Binding this type II toxin-antitoxin system RelE/ParE family toxin, from Gammaproteobacteria, means covering a chemically mixed surface. The site is mostly helical, with aromatic and aliphatic side chains lying among lysines and glutamates, so a binder has to bury the greasy parts without stranding the charges.

The target sequence: MNIYKNKVFDKWATKEGIDNEILLKAIKEIESGLFDANLGGNIVKKRVAVGGRGKSGGVRTLLAYQFGNKAFFVYGFAKNVRANIKEDELKALKLYANTLLGYSDKELTKAVQAGVLFEIKNNG

The starting binder, a nanobody: QVQLVESGGSLVQPGGSLRLSCAASGRTSSIAPMGWFRQAPGKEREFVAAIDWINGRTNYADSAKGRFTLSRDNTKNTVYLQMNSLKPDDTAVYYCAAIVLKYDDSAGGVYIYWGQGTQVTVSS

Structure prediction before any mutation:
């Protein structure tokens, strides 16, 4: 499985104290079918625990996800700051997800070299 | 901020052609995919076509494949939707959309900006 985060998600995740090991654990849980919602259009919602707090104190992440292939962390928020994604925002996110999941390995390499995507490596 | 200005919507006979354009201005360095949605009276806004800024890859809804061609110009921040073989079912307000990667203190993710829309009417 190839796992990525976009530049803006990376900046937000760093500020929230969410490192790549936390994100990798979330991916393994999603692969086991443990996610909070399937929003259609290959968008999955997953709660992530933060800083030793319980799940109620964590954040929500949205991923462009294709089982056994690619995952892209593309959106994140804390529930106490934002209630939910708007319907029009979700439609836009589905478009972005479709674009990301259509990338070839060469295109992904170029996106990482350009700093648009950051790869999350299991054994960095 | 990103601003989107659509043009080219008109009345056209079935079988006719029309070219829409959408120019993006403002803070465009954060734009990911850019494209078109449409909304017919009484229906939800639906995806039509999108083009990726990194590699120029295009994606089309099934209803647009083979009839519509999305392209971008040499100046980068403008996309065109060439619509051929128009049918009455293509009658809708066509909205340009830009996917923008945005960070703020509350969330890190993907946001969408919409144009005001341009009316396309295919009269039988």

All structures and changes in binding here are computed, not measured. Residues are numbered sequentially along each chain, without an antibody numbering scheme.

## V110Q in CDR3

Does V110Q disrupt the binder's association with the target? Yes, the prediction is for weaker association. The binder's valine rests against target L93 and Y96, while the glutamine version yields no reliable pose. A longer, polar side chain probably suits this greasy patch poorly, so valine stays.

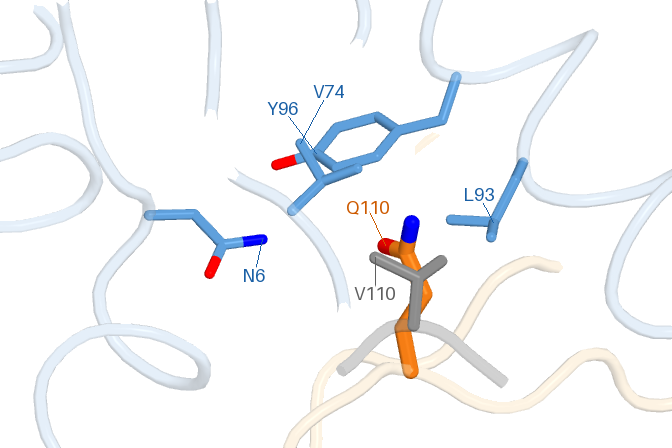
V110Q near target L93 and Y96, with the old side chain gray, the new one orange and target residues blue. These views use one predicted model apiece and draw its polar contacts as dashes; a bond that most other predictions lack is treated as absent in the text.

## N55S in CDR2

How does N55S look for binding? Unremarkable, with predicted binding about the same. Serine keeps the asparagine's contact with target E107 but loses the hydrogen bond, which suggests that bond contributes little. The swap is not kept.

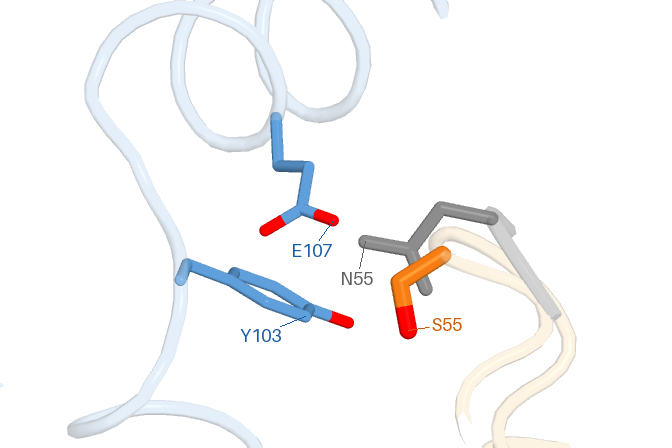
N55S beside target Y103 and E107.

## Y103M in CDR3

If the binder acquires Y103M, which way would predicted binding move? Probably nowhere. Its tyrosine lies against target K11 and W12, and methionine covers both and reaches K15. A flexible hydrophobic chain seems an adequate substitute for the ring, but without a gain, tyrosine remains.

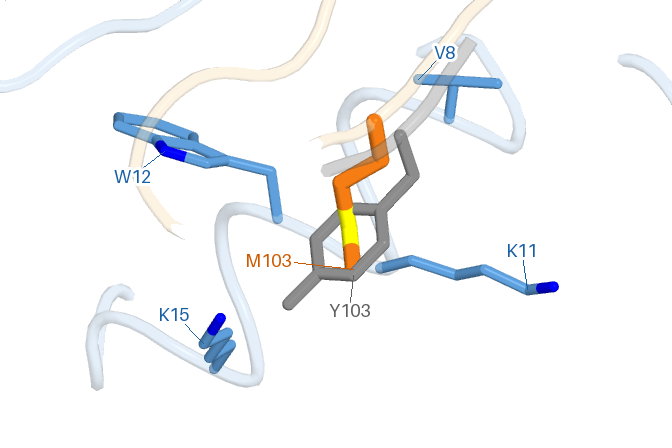
Binder swap Y103M among target V8, K11, W12 and K15.

## I99Y in CDR3

Does I99Y disrupt association? Yes, modelled binding falls. The isoleucine it replaces nestles against target A92, L95 and Y96, and with tyrosine the binder cannot be placed confidently. The ring may be too bulky for this stretch of helix.

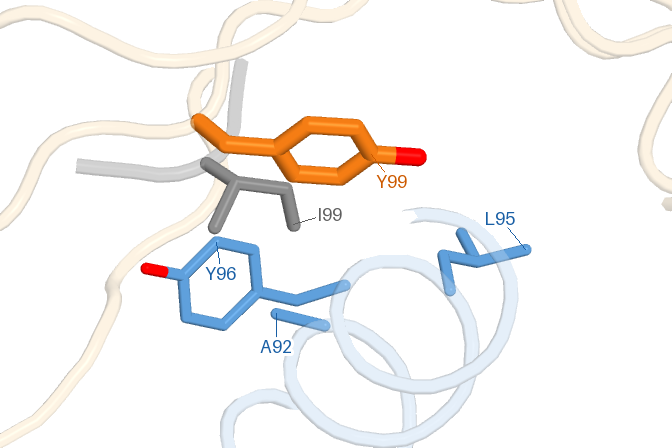
I99Y against target A92, L95 and Y96.

## D104F in CDR3

What is the outlook for D104F? Neutral, with computed binding essentially unchanged. Neither aspartate nor phenylalanine makes lasting contact with the target, so the ring apparently has nothing to bury itself against. Aspartate is retained.

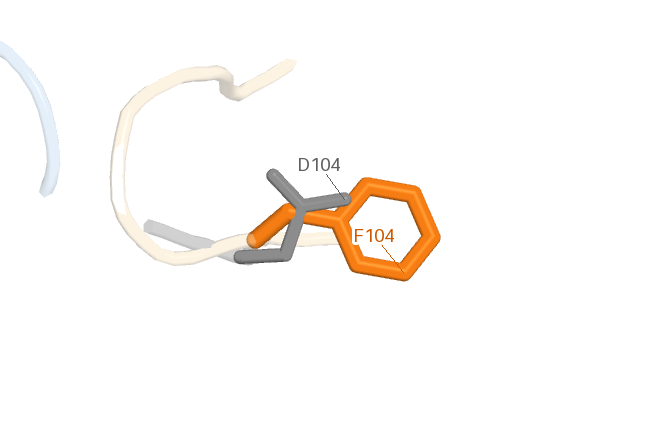
D104F, with no target residue close enough to be drawn.

## Y111F in CDR3

Suppose the binder takes on Y111F: where does binding go? It is expected to stay flat. Tyrosine only grazes target Y75, R82 and E89, and phenylalanine just brushes E89. The hydroxyl seems dispensable, but removing it earns nothing.

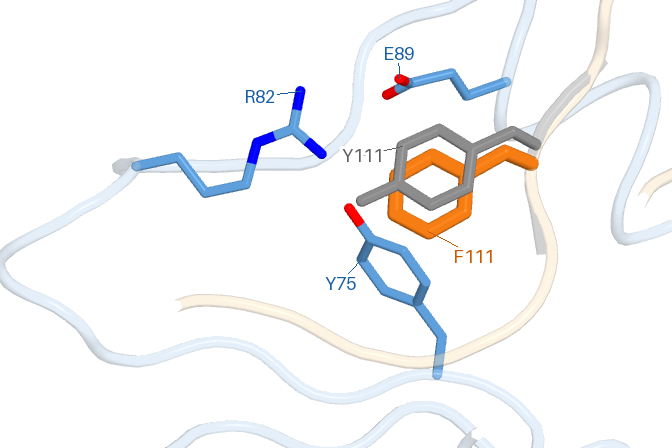
Y111F near target Y75, R82 and E89.

## L101F in CDR3

Does L101F disrupt association? Yes, it is predicted to weaken. The binder's leucine touches target V8 and Y96, whereas phenylalanine leaves the pose uncertain. Both are hydrophobic, so size or shape is the likely problem, and leucine stays.

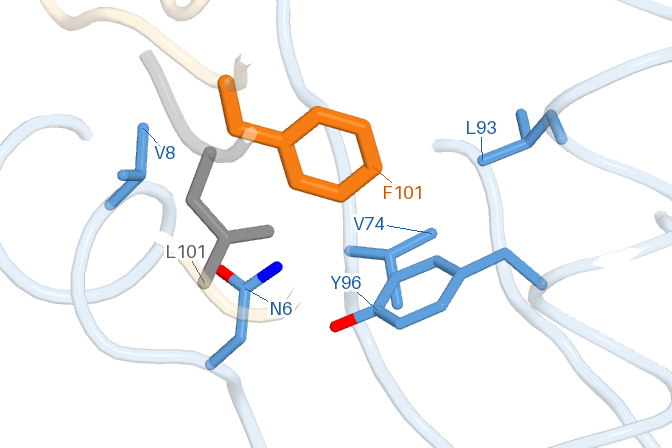
L101F near target V8, L93 and Y96.

## D52L in CDR2

How does D52L look? Poor; modelled binding deteriorates. The aspartate sits against target T99 and Y103 and hydrogen-bonds to that tyrosine. Leucine is similar in size but cannot make the bond, which may explain why no convincing pose emerges.

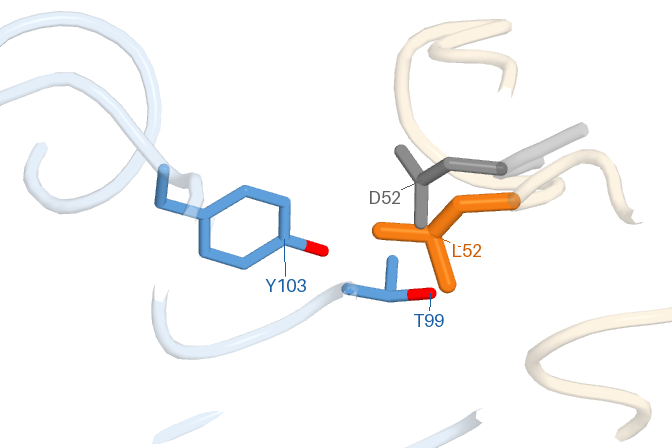
D52L beside target T99 and Y103.

## P33R in CDR1

With P33R, which direction would binding take? Most likely neither, according to the prediction. Proline leans on target Y96 and T99, while arginine hydrogen-bonds to T99 and the backbone of L95. The binder's F47 also loses contact with L95, so gains and losses may cancel. The starting sequence is still the best design so far.

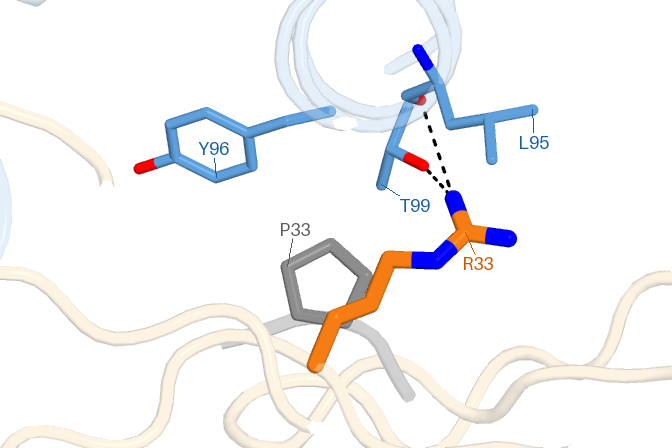
P33R near target L95, Y96 and T99.

## Y111R in CDR3

Does Y111R disrupt association? No, it is predicted to promote it, and this becomes the best design so far. The local contacts do not explain why: arginine replaces a tyrosine that hardly touches the target and puts positive charge near target R82 and K86, which would normally repel it.

Elsewhere, binder N55 gains contact with target Y103 and shifts its hydrogen bond to the backbone of E107. Binder R57 meets target G102, while binder D105 loses its salt bridge to K15. The benefit may come from this wider resettling.

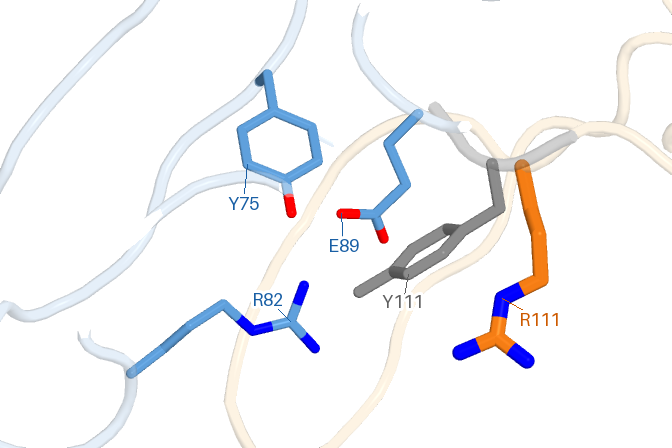
Y111R near target Y75, R82 and E89.

## I54F in CDR2

How does I54F look on this new background? Unremarkable; predicted binding holds level. Isoleucine contacts target A111 and V116, with a backbone hydrogen bond to K110. Phenylalanine drops that bond but spreads across target Y103, K110 and A114 as well. Meanwhile, binder N55 reverts to its earlier hydrogen bond with E107 and lets go of target Y103, and binder P33 leaves T99. These losses may offset the broader coverage, and isoleucine stays.

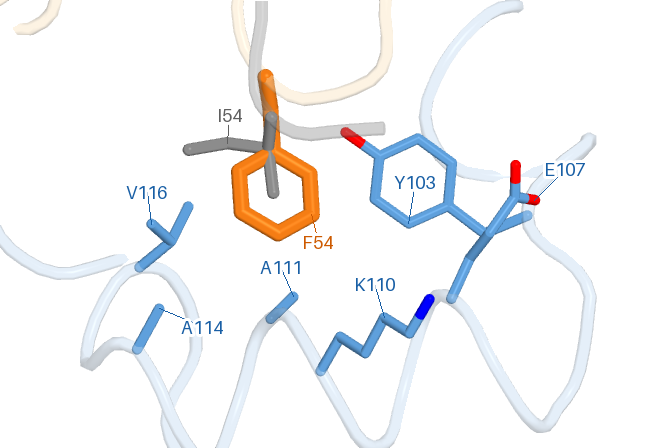
I54F among target Y103, K110, A111, A114 and V116.

## V110D in CDR3

If the best design so far acquires V110D, which way would binding move? Sharply downward, the prediction says. Valine here touches target A92, L93 and Y96, and aspartate gives no trustworthy pose. As with glutamine, polarity is the likely trouble, probably worsened by the cost of burying a charge near target E89.

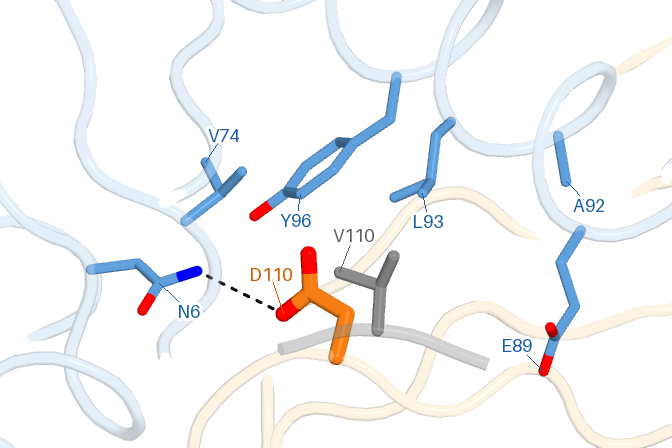
V110D near target E89, A92, L93 and Y96.

## N55L in CDR2

Does N55L disrupt association? Yes, computed binding declines. Leucine keeps the contacts with target Y103 and E107 but cannot hydrogen-bond to the E107 backbone. Binder I54 also loses its hold on K110 and A111, and binder P33 its contact with T99. Since serine does without a hydrogen bond at no clear cost, the missing bond alone is a doubtful explanation. Asparagine stays.

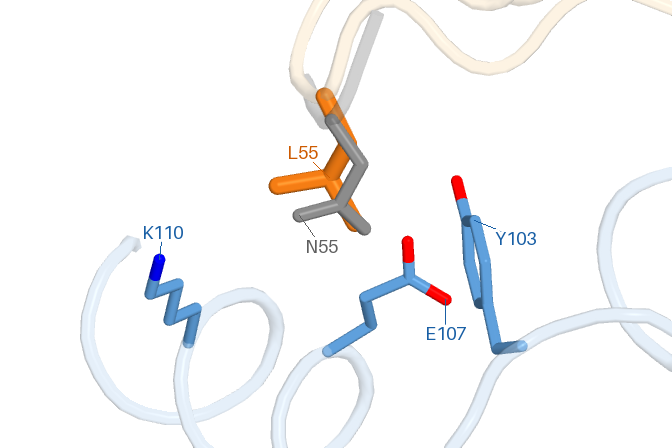
N55L beside target Y103, E107 and K110.

## G108A in CDR3

What is the outlook for G108A? Promising: predicted binding improves, and the swap joins Y111R in the best design so far. Glycine offers a backbone-to-backbone hydrogen bond with target G76. Alanine preserves it and sets a methyl group against target V8 and W12, plausibly filling a small hydrophobic gap.

Other contacts shift too. Binder V110 trades Y96 for E89, binder I112 leaves D88, and binder P33 leaves T99.

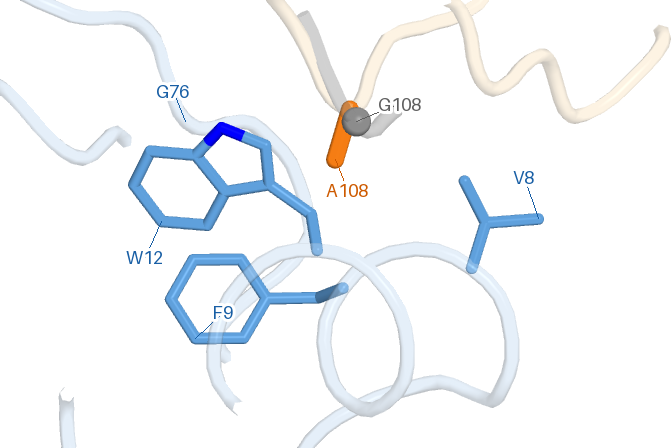
G108A among target V8, F9, W12 and G76.

## P33L in CDR1

Add P33L, and where does binding go? Upward, in the prediction, so this swap is carried forward too. Proline and leucine both contact target Y96, and the only other contact change is that binder V110 loses A92, leaving the gain unexplained. Leucine may cover the aromatic ring more snugly than proline, something the polar arginine would be less suited to do.

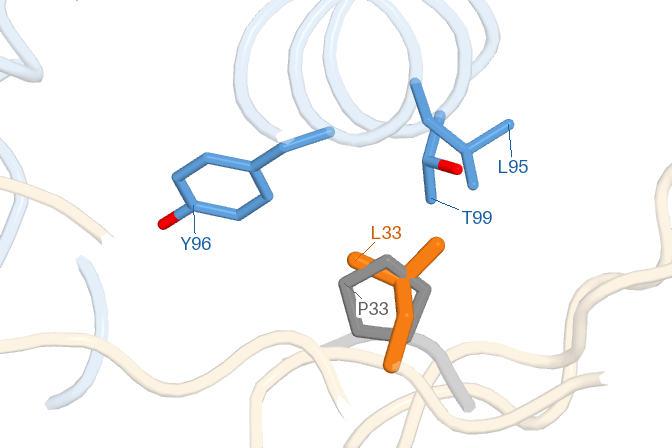
P33L near target L95, Y96 and T99.

## N55F in CDR2

Does N55F disrupt association? No, modelled binding is about the same, and the swap is left out. Phenylalanine gives up the hydrogen bond to the target's E107 backbone but extends beyond Y103 and E107 to K110 and A111. Binder I54 loses its links to K110 and A111, as it does with N55L, while binder L33 gains T99. The ring may make up for those losses where leucine cannot.

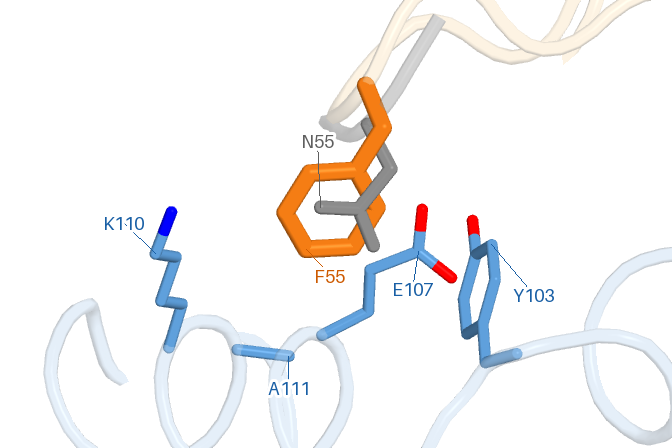
N55F among target Y103, E107, K110 and A111.

## What this target wants

The best design overall combines P33L, G108A and Y111R. It is predicted to bind far better than the starting nanobody, with a confidently modelled interface.

Its sequence: QVQLVESGGSLVQPGGSLRLSCAASGRTSSIALMGWFRQAPGKEREFVAAIDWINGRTNYADSAKGRFTLSRDNTKNTVYLQMNSLKPDDTAVYYCAAIVLKYDDSAAGVRIYWGQGTQVTVSS

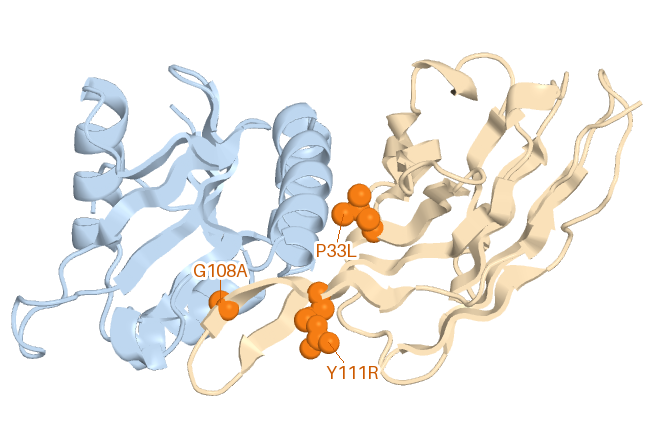
The whole final complex, with the target pale blue, the binder pale orange and the side chains that differ from the start as orange spheres.

The predictions favor modest aliphatic side chains against the target's hydrophobic face. Binder L33, I99, L101 and V110 cover target V8, A92, L93, L95 and Y96, with framework F37 and F47 also resting on L95. Alanine at binder position 108 adds contact with V8 and W12 while keeping the backbone bond to G76.

In CDR2, the models favor keeping D52 for its hydrogen bond to target Y103, and they retain the salt bridge from binder R57 to target E107. Arginine is preferred at binder position 111, though its contacts do not reveal why. Binder positions 54, 103 and 104 tolerate the alternatives tried without benefiting, and position 55 accepts serine or phenylalanine.

The swaps the predictions argue against are aromatic rings at binder positions 99 and 101, leucine at 52 or 55, and polar side chains at 110, above all the negatively charged aspartate.